# Shaping a minibinder against the mercuric resistance operon regulatory protein

Our target was the mercuric resistance operon regulatory protein, a bacterial regulator that senses mercury. The site was a largely helical surface mixing charged and hydrophobic side chains.

The target sequence: MSTLTIGQVARRVGIGIETIRFYERKGLIEEPPRRESGYRQYGEGDIERLVFIQHAKTLGFSLKEINELLSIRSRPDANSREIKEIASAKLADIDNKINLLKRMQQTLKKLVDQCPGDGPTCECPILEAMEMDDNGGVKMSD

The 65-residue starting binder: SFERKAEKMAEFMKDNFPDFFERNFLKGGVDVKDLSEEEFDRFLDKFIDYADDDDVEELLDYLNA

Structure prediction before any mutation:
């Protein structure tokens, strides 16, 4: 079966060569054997692993979490509960971020609605809210 | 292109890690436009050892954008 160069792998996966090298250094993929010419030789298993890493990254998993997912996946006796626990913790983290963004959105929408958009910046309620101390500023929802 | 990646890397490091940039890039006297692929890889490897994984990923995503 033919092997792939790092450039061919990068194009197939849609990531930079530098990213592949970084993942090798972090242990997310194994360093492949080299040809007699000295070039790295990658196989389809490396492609599948890199694609897995990219998909997990899209879902917001850190490299540490991805490494843990990969470790669990490689064990024949692993239970899906181990994966569910990691994903559930990530989901809770995402829920917290959504709530924070909702509070930020509500505050900023109020400020934008208060600003007529046609006066001097020294009279802008948006800037005033950013310049005030807590005692005199717009209250932030929790 | 490699030249664009080198420019992006230098700009990211200069803006976000000025001490690292000054020590490793400016003190070496290397112009961004004249970086060889070997020098680029060596500089990137030093940054990977220096920075947190999150910062490294941010740079790598920027280079590939």

Nothing was measured in a lab: we relied on computed structures, and on a model's assessment of the interface, to call each effect.

At the start, the binder's third helix faced the target's Glu18, Arg21 and Arg25, while its fourth crossed the target's Phe22 toward Lys57 and Leu63. Every mutation was in the binder, and each candidate was compared with the baseline, the best design up to that point.

## Where helices 3 and 4 met the target

We began with Asp41→Thr/Leu44→Ala/Glu57→Leu, whose predicted effect on binding was strongly negative. Binder Asp41 and Glu57 had formed salt bridges with the target's Arg21 and Lys57, and binder Leu44 had rested against target Glu18. With both charges removed and the leucine shortened, the model found no reliable pose.

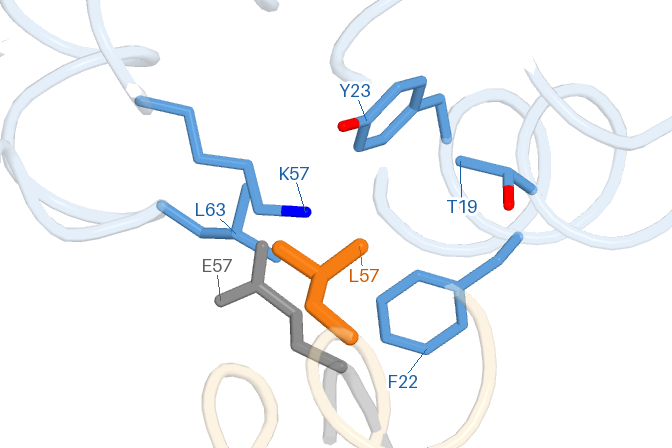
Glu57→Leu near target Phe22, Lys57 and Leu63, with the old side chain gray, the new one orange and target residues blue. In every panel, a dashed line is a polar contact in that particular model; the text follows the consensus of the predictions, so the two can differ.

With Glu57→Lys/Asp61→Glu/Asn64→Met, predicted affinity fell sharply, and the placement became uncertain. The new lysine replaced a partner of the target's Lys57 with a like charge. Methionine could not reproduce binder Asn64's hydrogen bonds to the target backbone at Gly14 and Gly16. Either might have outweighed the conservative change at binder position 61.

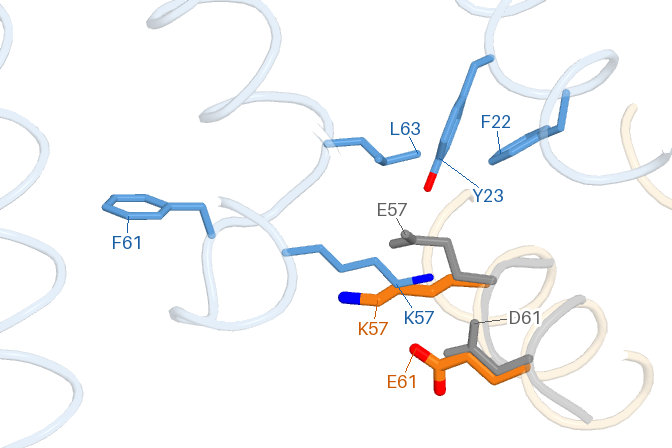
Glu57→Lys/Asp61→Glu, overlaid on the baseline pose near target Phe22, Lys57 and Leu63.

The binder bearing Leu44→His/Val56→Phe/Leu60→Tyr was predicted to engage far less tightly than the baseline. The original aliphatic side chains had lain against the target's Glu18 and Phe22. Three rings may have crowded that space, although no dependable pose emerged to show it.

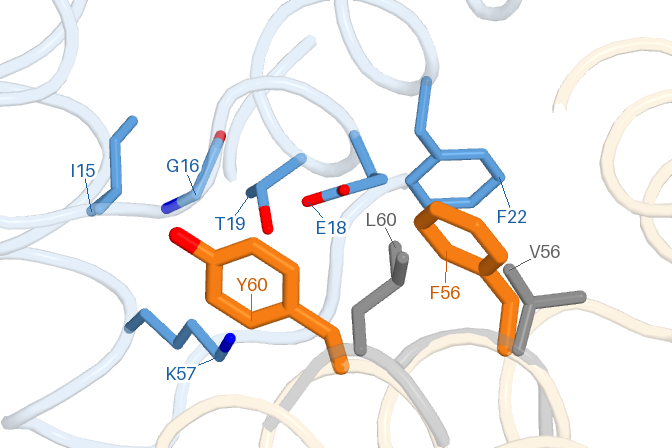
Val56→Phe/Leu60→Tyr, overlaid on the baseline pose near target Glu18, Thr19 and Phe22.

Introducing Glu58→Gln/Leu60→Ile/Leu63→Ile gave an improvement in predicted binding, and this became the baseline. Binder Ile60 kept leucine's contacts with the target's Glu18 and Phe22, binder Ile63 newly reached Glu18, and position 58 had no steady contact. Nearby, binder Asp61 lost its salt bridge to target Lys57, and binder Asn64 now hydrogen-bonded to target Glu18. The branched isoleucines may have seated the helix better, but no mutation could be credited alone.

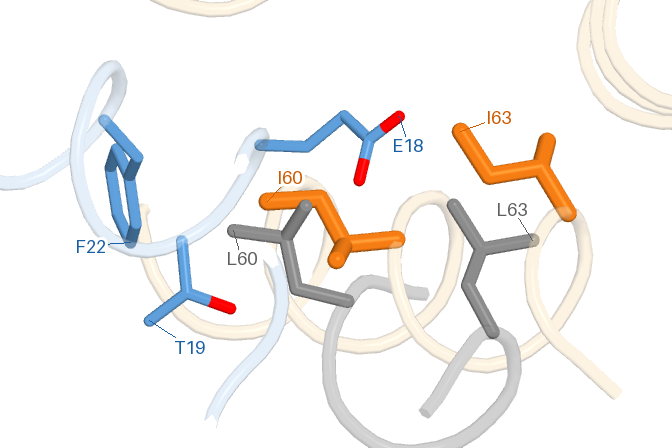
Leu60→Ile/Leu63→Ile beside target Glu18, Thr19 and Phe22.

For Glu57→Pro/Ile60→Leu/Asn64→Glu, the computed effect on binding was strongly negative. Proline still touched the target's Phe22 but gave up the salt bridge to Lys57, and it tends to disturb helices. Binder Glu64 put a negative charge beside target Glu18, where there had been a hydrogen bond. The restored leucine added contact with target Thr19, but binder Asp41 lost its bridge to target Arg21.

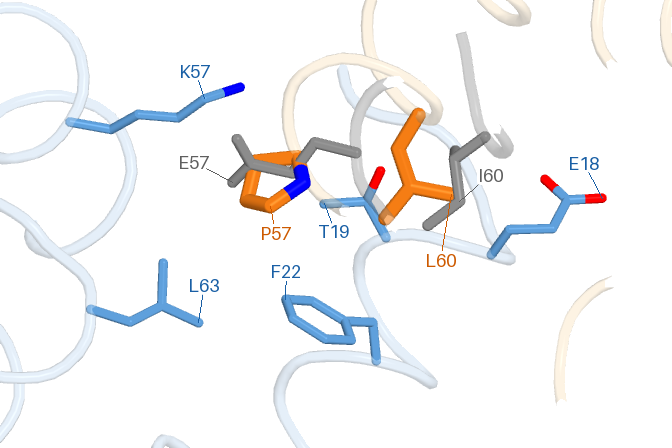
Glu57→Pro/Ile60→Leu near target Glu18, Thr19, Phe22 and Lys57.

After Asp41→Asn/Asp45→Gln/Ile60→Val, much of the predicted affinity was lost, along with any settled pose. Neutral amides replaced the acids paired with the target's Arg21 and Arg25, while valine offered less bulk against its Glu18 and Phe22.

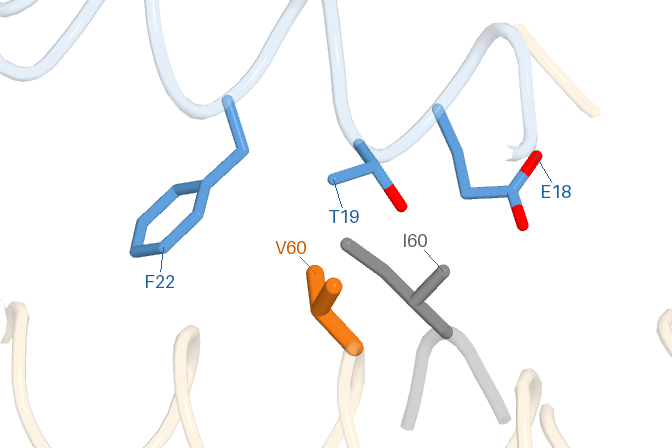
Ile60→Val beside target Glu18, Thr19 and Phe22.

The candidate carrying Lys5→Arg/Asp49→Tyr/Glu57→Gln was expected to bind far more weakly than the baseline and could not be placed reliably. Arginine preserved the positive charge facing the target's Glu18, but the other mutations removed acids paired with its Arg25 and Lys57, a plausible cost.

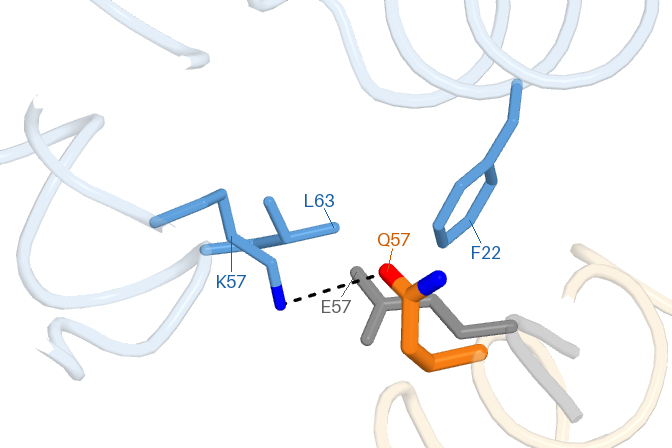
Glu57→Gln near target Phe22, Lys57 and Leu63.

## Around the target's Glu18 and Arg21

We next saw Glu7→Gln/Phe40→Tyr/Asp45→Leu, which improved predicted binding and was carried forward. Binder Phe40 had lacked a steady contact in the baseline, whereas tyrosine lay against the target's Glu18 and hydrogen-bonded to it. Binder Leu45 traded a salt bridge with target Arg25 for packing along both Arg21 and Arg25, whose long side chains offer nonpolar surface as well as charge. Position 7 made no steady contact. Either interface mutation could have driven the gain.

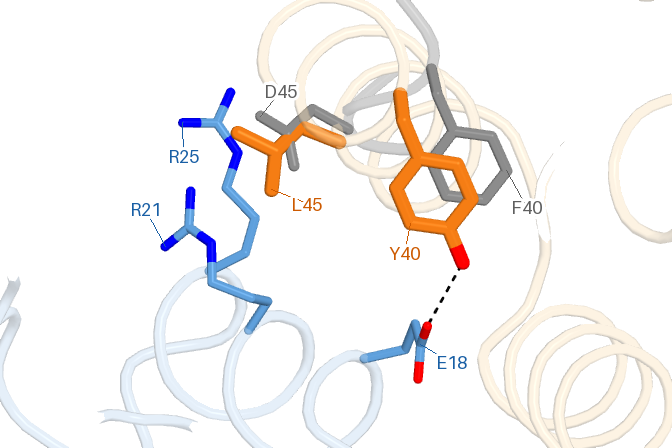
Phe40→Tyr/Asp45→Leu beside target Glu18, Arg21 and Arg25.

The modelled effect of Asp53→Ile/Glu57→Leu/Ile63→Glu on binding was strongly negative, leaving the pose unresolved. The removed acids had paired with the target's Lys26 and Lys57. The new glutamate may also have been repelled by target Glu18, which binder Ile63 had only grazed.

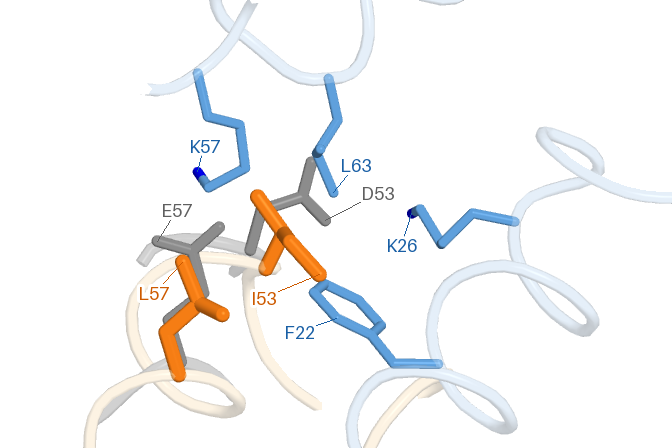
Asp53→Ile/Glu57→Leu, overlaid on the baseline pose near target Phe22, Lys26 and Lys57.

As a result of Asp41→Gln/Leu44→Ile/Leu45→Met, predicted affinity dropped steeply, with no trustworthy pose. Both leucine replacements stayed hydrophobic, so losing the salt bridge to the target's Arg21 was a natural suspect. Altered fit against its Glu18 and Arg25 could also have mattered.

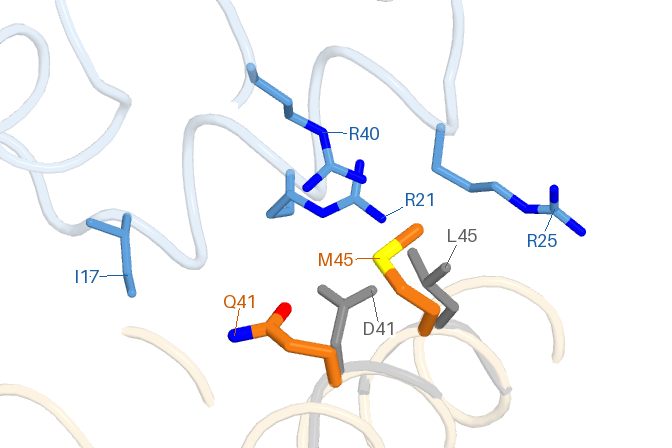
Asp41→Gln/Leu45→Met, overlaid on the baseline pose near target Arg21, Arg25 and Arg40.

The binder with Asp41→Pro/Leu44→Arg/Leu45→Ser was predicted to hold the target far less tightly than the baseline and had no clear placement. Proline removed the charge facing target Arg21 and may have strained helix 3. Arginine and serine replaced leucines that had covered the target's Glu18, Arg21 and Arg25.

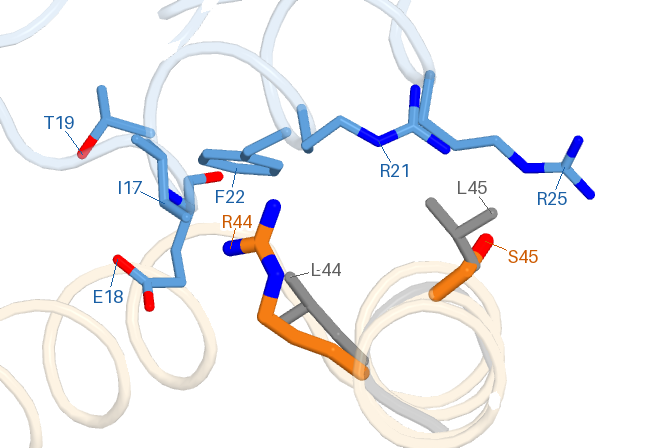
Leu44→Arg/Leu45→Ser, overlaid on the baseline pose near target Glu18, Arg21 and Arg25.

Introducing Tyr40→Glu/Glu57→Lys/Asn64→Leu brought a large decline in computed binding and an uncertain pose. Both replaced hydrogen-bond donors, Tyr40 and Asn64, had engaged the target's Glu18. The new glutamate and lysine also risked repulsion from the target's Glu18 and Lys57, respectively.

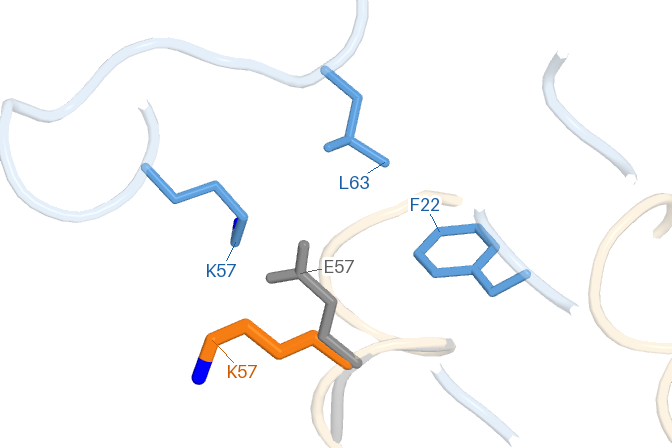
Glu57→Lys, overlaid on the baseline pose near target Phe22, Lys57 and Leu63.

## Around the target's Phe22 and Arg25

For Asp15→Ser/Glu57→Phe/Ala65→Gln, the predicted effect on binding was positive, making it the new baseline. Binder Glu57 had offered only a salt bridge to the target's Lys57, whereas phenylalanine nestled against its Phe22, Tyr23, Lys57 and Leu63. Neither other position made steady contact, so the ring was the likeliest contributor, though it was never tested alone. Leucine had appeared here in far weaker candidates, but always alongside other interface mutations.

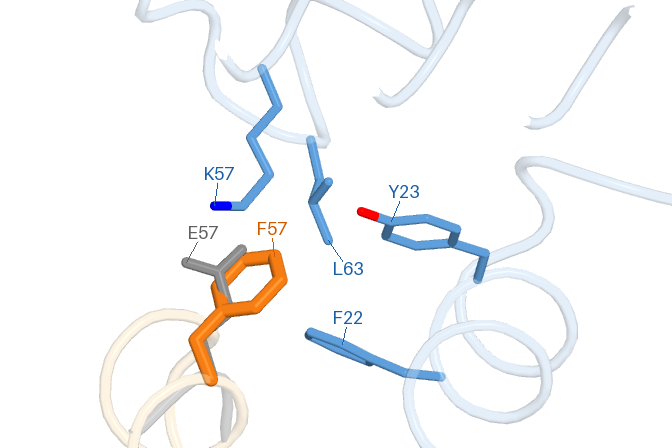
Glu57→Phe among target Phe22, Tyr23, Lys57 and Leu63.

With Tyr40→Trp/Asp41→Asn/Leu45→Arg, expected affinity fell heavily, and no convincing pose remained. Binder Asp41 had by now bridged both Arg21 and Arg40 of the target. Neutralizing it while adding an arginine beside target Arg21 and Arg25 probably mismatched this positive patch. Tryptophan also lacked tyrosine's hydroxyl for target Glu18.

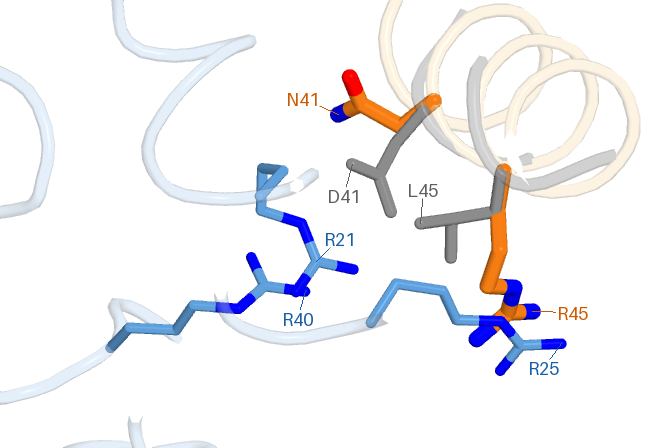
Asp41→Asn/Leu45→Arg, overlaid on the baseline pose near target Arg21, Arg25 and Arg40.

The binder bearing Leu45→Lys/Phe57→Trp/Ile60→Asn was modelled as engaging far less tightly than the baseline, without a reliable pose. Lysine brought positive charge toward the target's arginines, and asparagine replaced hydrophobic packing on its Glu18 and Phe22. Whether the larger ring could fit beside target Tyr23 remained open.

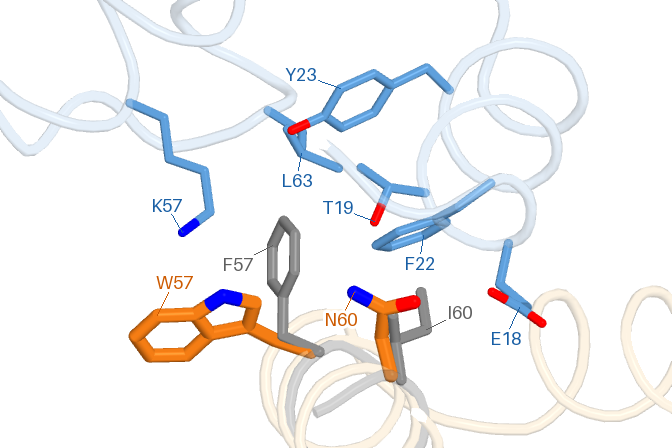
Phe57→Trp/Ile60→Asn, overlaid on the baseline pose near target Glu18, Phe22, Tyr23 and Leu63.

Introducing Asp41→Lys/Ile48→Leu/Asn64→Ser produced a steep decline in predicted binding and an unsettled placement. The charge reversal facing the target's Arg21 and Arg40 seemed the likeliest cause. Leucine also reshaped the side chain against target Phe22 and Arg25, and serine may have been too short to reach Glu18.

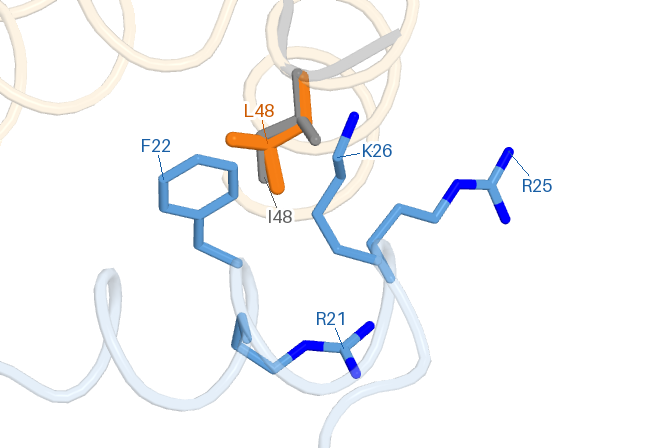
Ile48→Leu, overlaid on the baseline pose near target Arg21, Phe22 and Arg25.

The computed effect of Asp41→Asn/Ile48→Glu/Asp53→Ser on binding was strongly negative, and the model could not settle on a pose. Acids paired with the target's Arg21, Arg40 and Lys26 were gone. Glutamate might have suited target Arg25, but it replaced an isoleucine that also covered the hydrophobic Phe22.

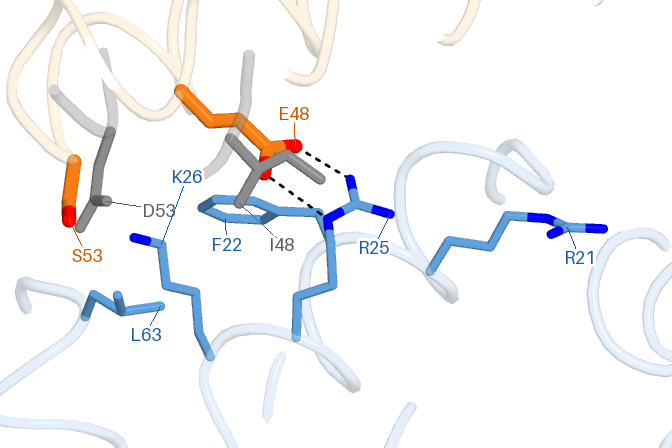
Ile48→Glu/Asp53→Ser near target Phe22, Arg25 and Lys26.

## The interface as a whole

The best design combined Glu58→Gln/Leu60→Ile/Leu63→Ile, Glu7→Gln/Phe40→Tyr/Asp45→Leu and Asp15→Ser/Glu57→Phe/Ala65→Gln. It was predicted to bind far better than the starting binder, with a confidently modelled interface.

Its sequence: SFERKAQKMAEFMKSNFPDFFERNFLKGGVDVKDLSEEEYDRFLLKFIDYADDDDVFQLIDYINQ

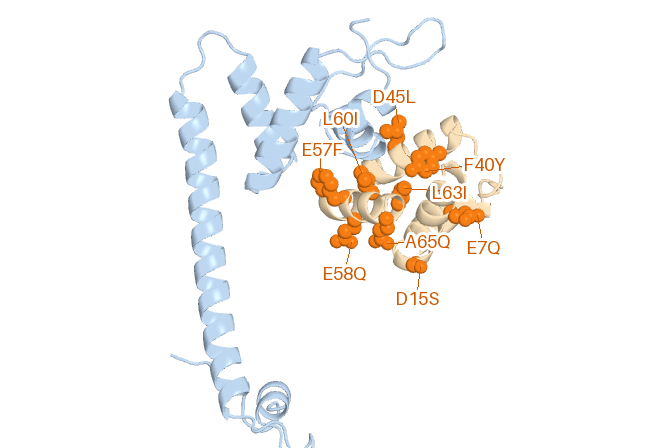
The whole final complex, with the target pale blue, the binder pale orange and side chains that differ from the start as orange spheres.

So what did this target want? The predictions favored a hydrophobic center, with binder Ile48, Val56 and Ile60 around the target's Phe22, and Phe57 extending to its Tyr23 and Leu63. At target Glu18, they favored hydrogen bonds from binder Tyr40 and Asn64, a salt bridge from Lys5, and packing from Leu44 and Ile63.

The target's positive residues were best met by a mixture. Binder Asp41 paired with target Arg21 and Arg40, Asp49 with Arg25, and Asp53 with Lys26, while binder Leu45 lay along Arg21 and Arg25. Salt bridges from binder positions 45 and 57 could give way to hydrophobic packing, but every candidate that replaced Asp41 was predicted to be far weaker.

Because mutations always came in threes, these preferences remained inferences. With that caution, the predictions argued against positive charges at binder positions 41, 45 and 57, acids near the target's Glu18, prolines in the contacting helices, and polar replacements for the side chains covering its Phe22.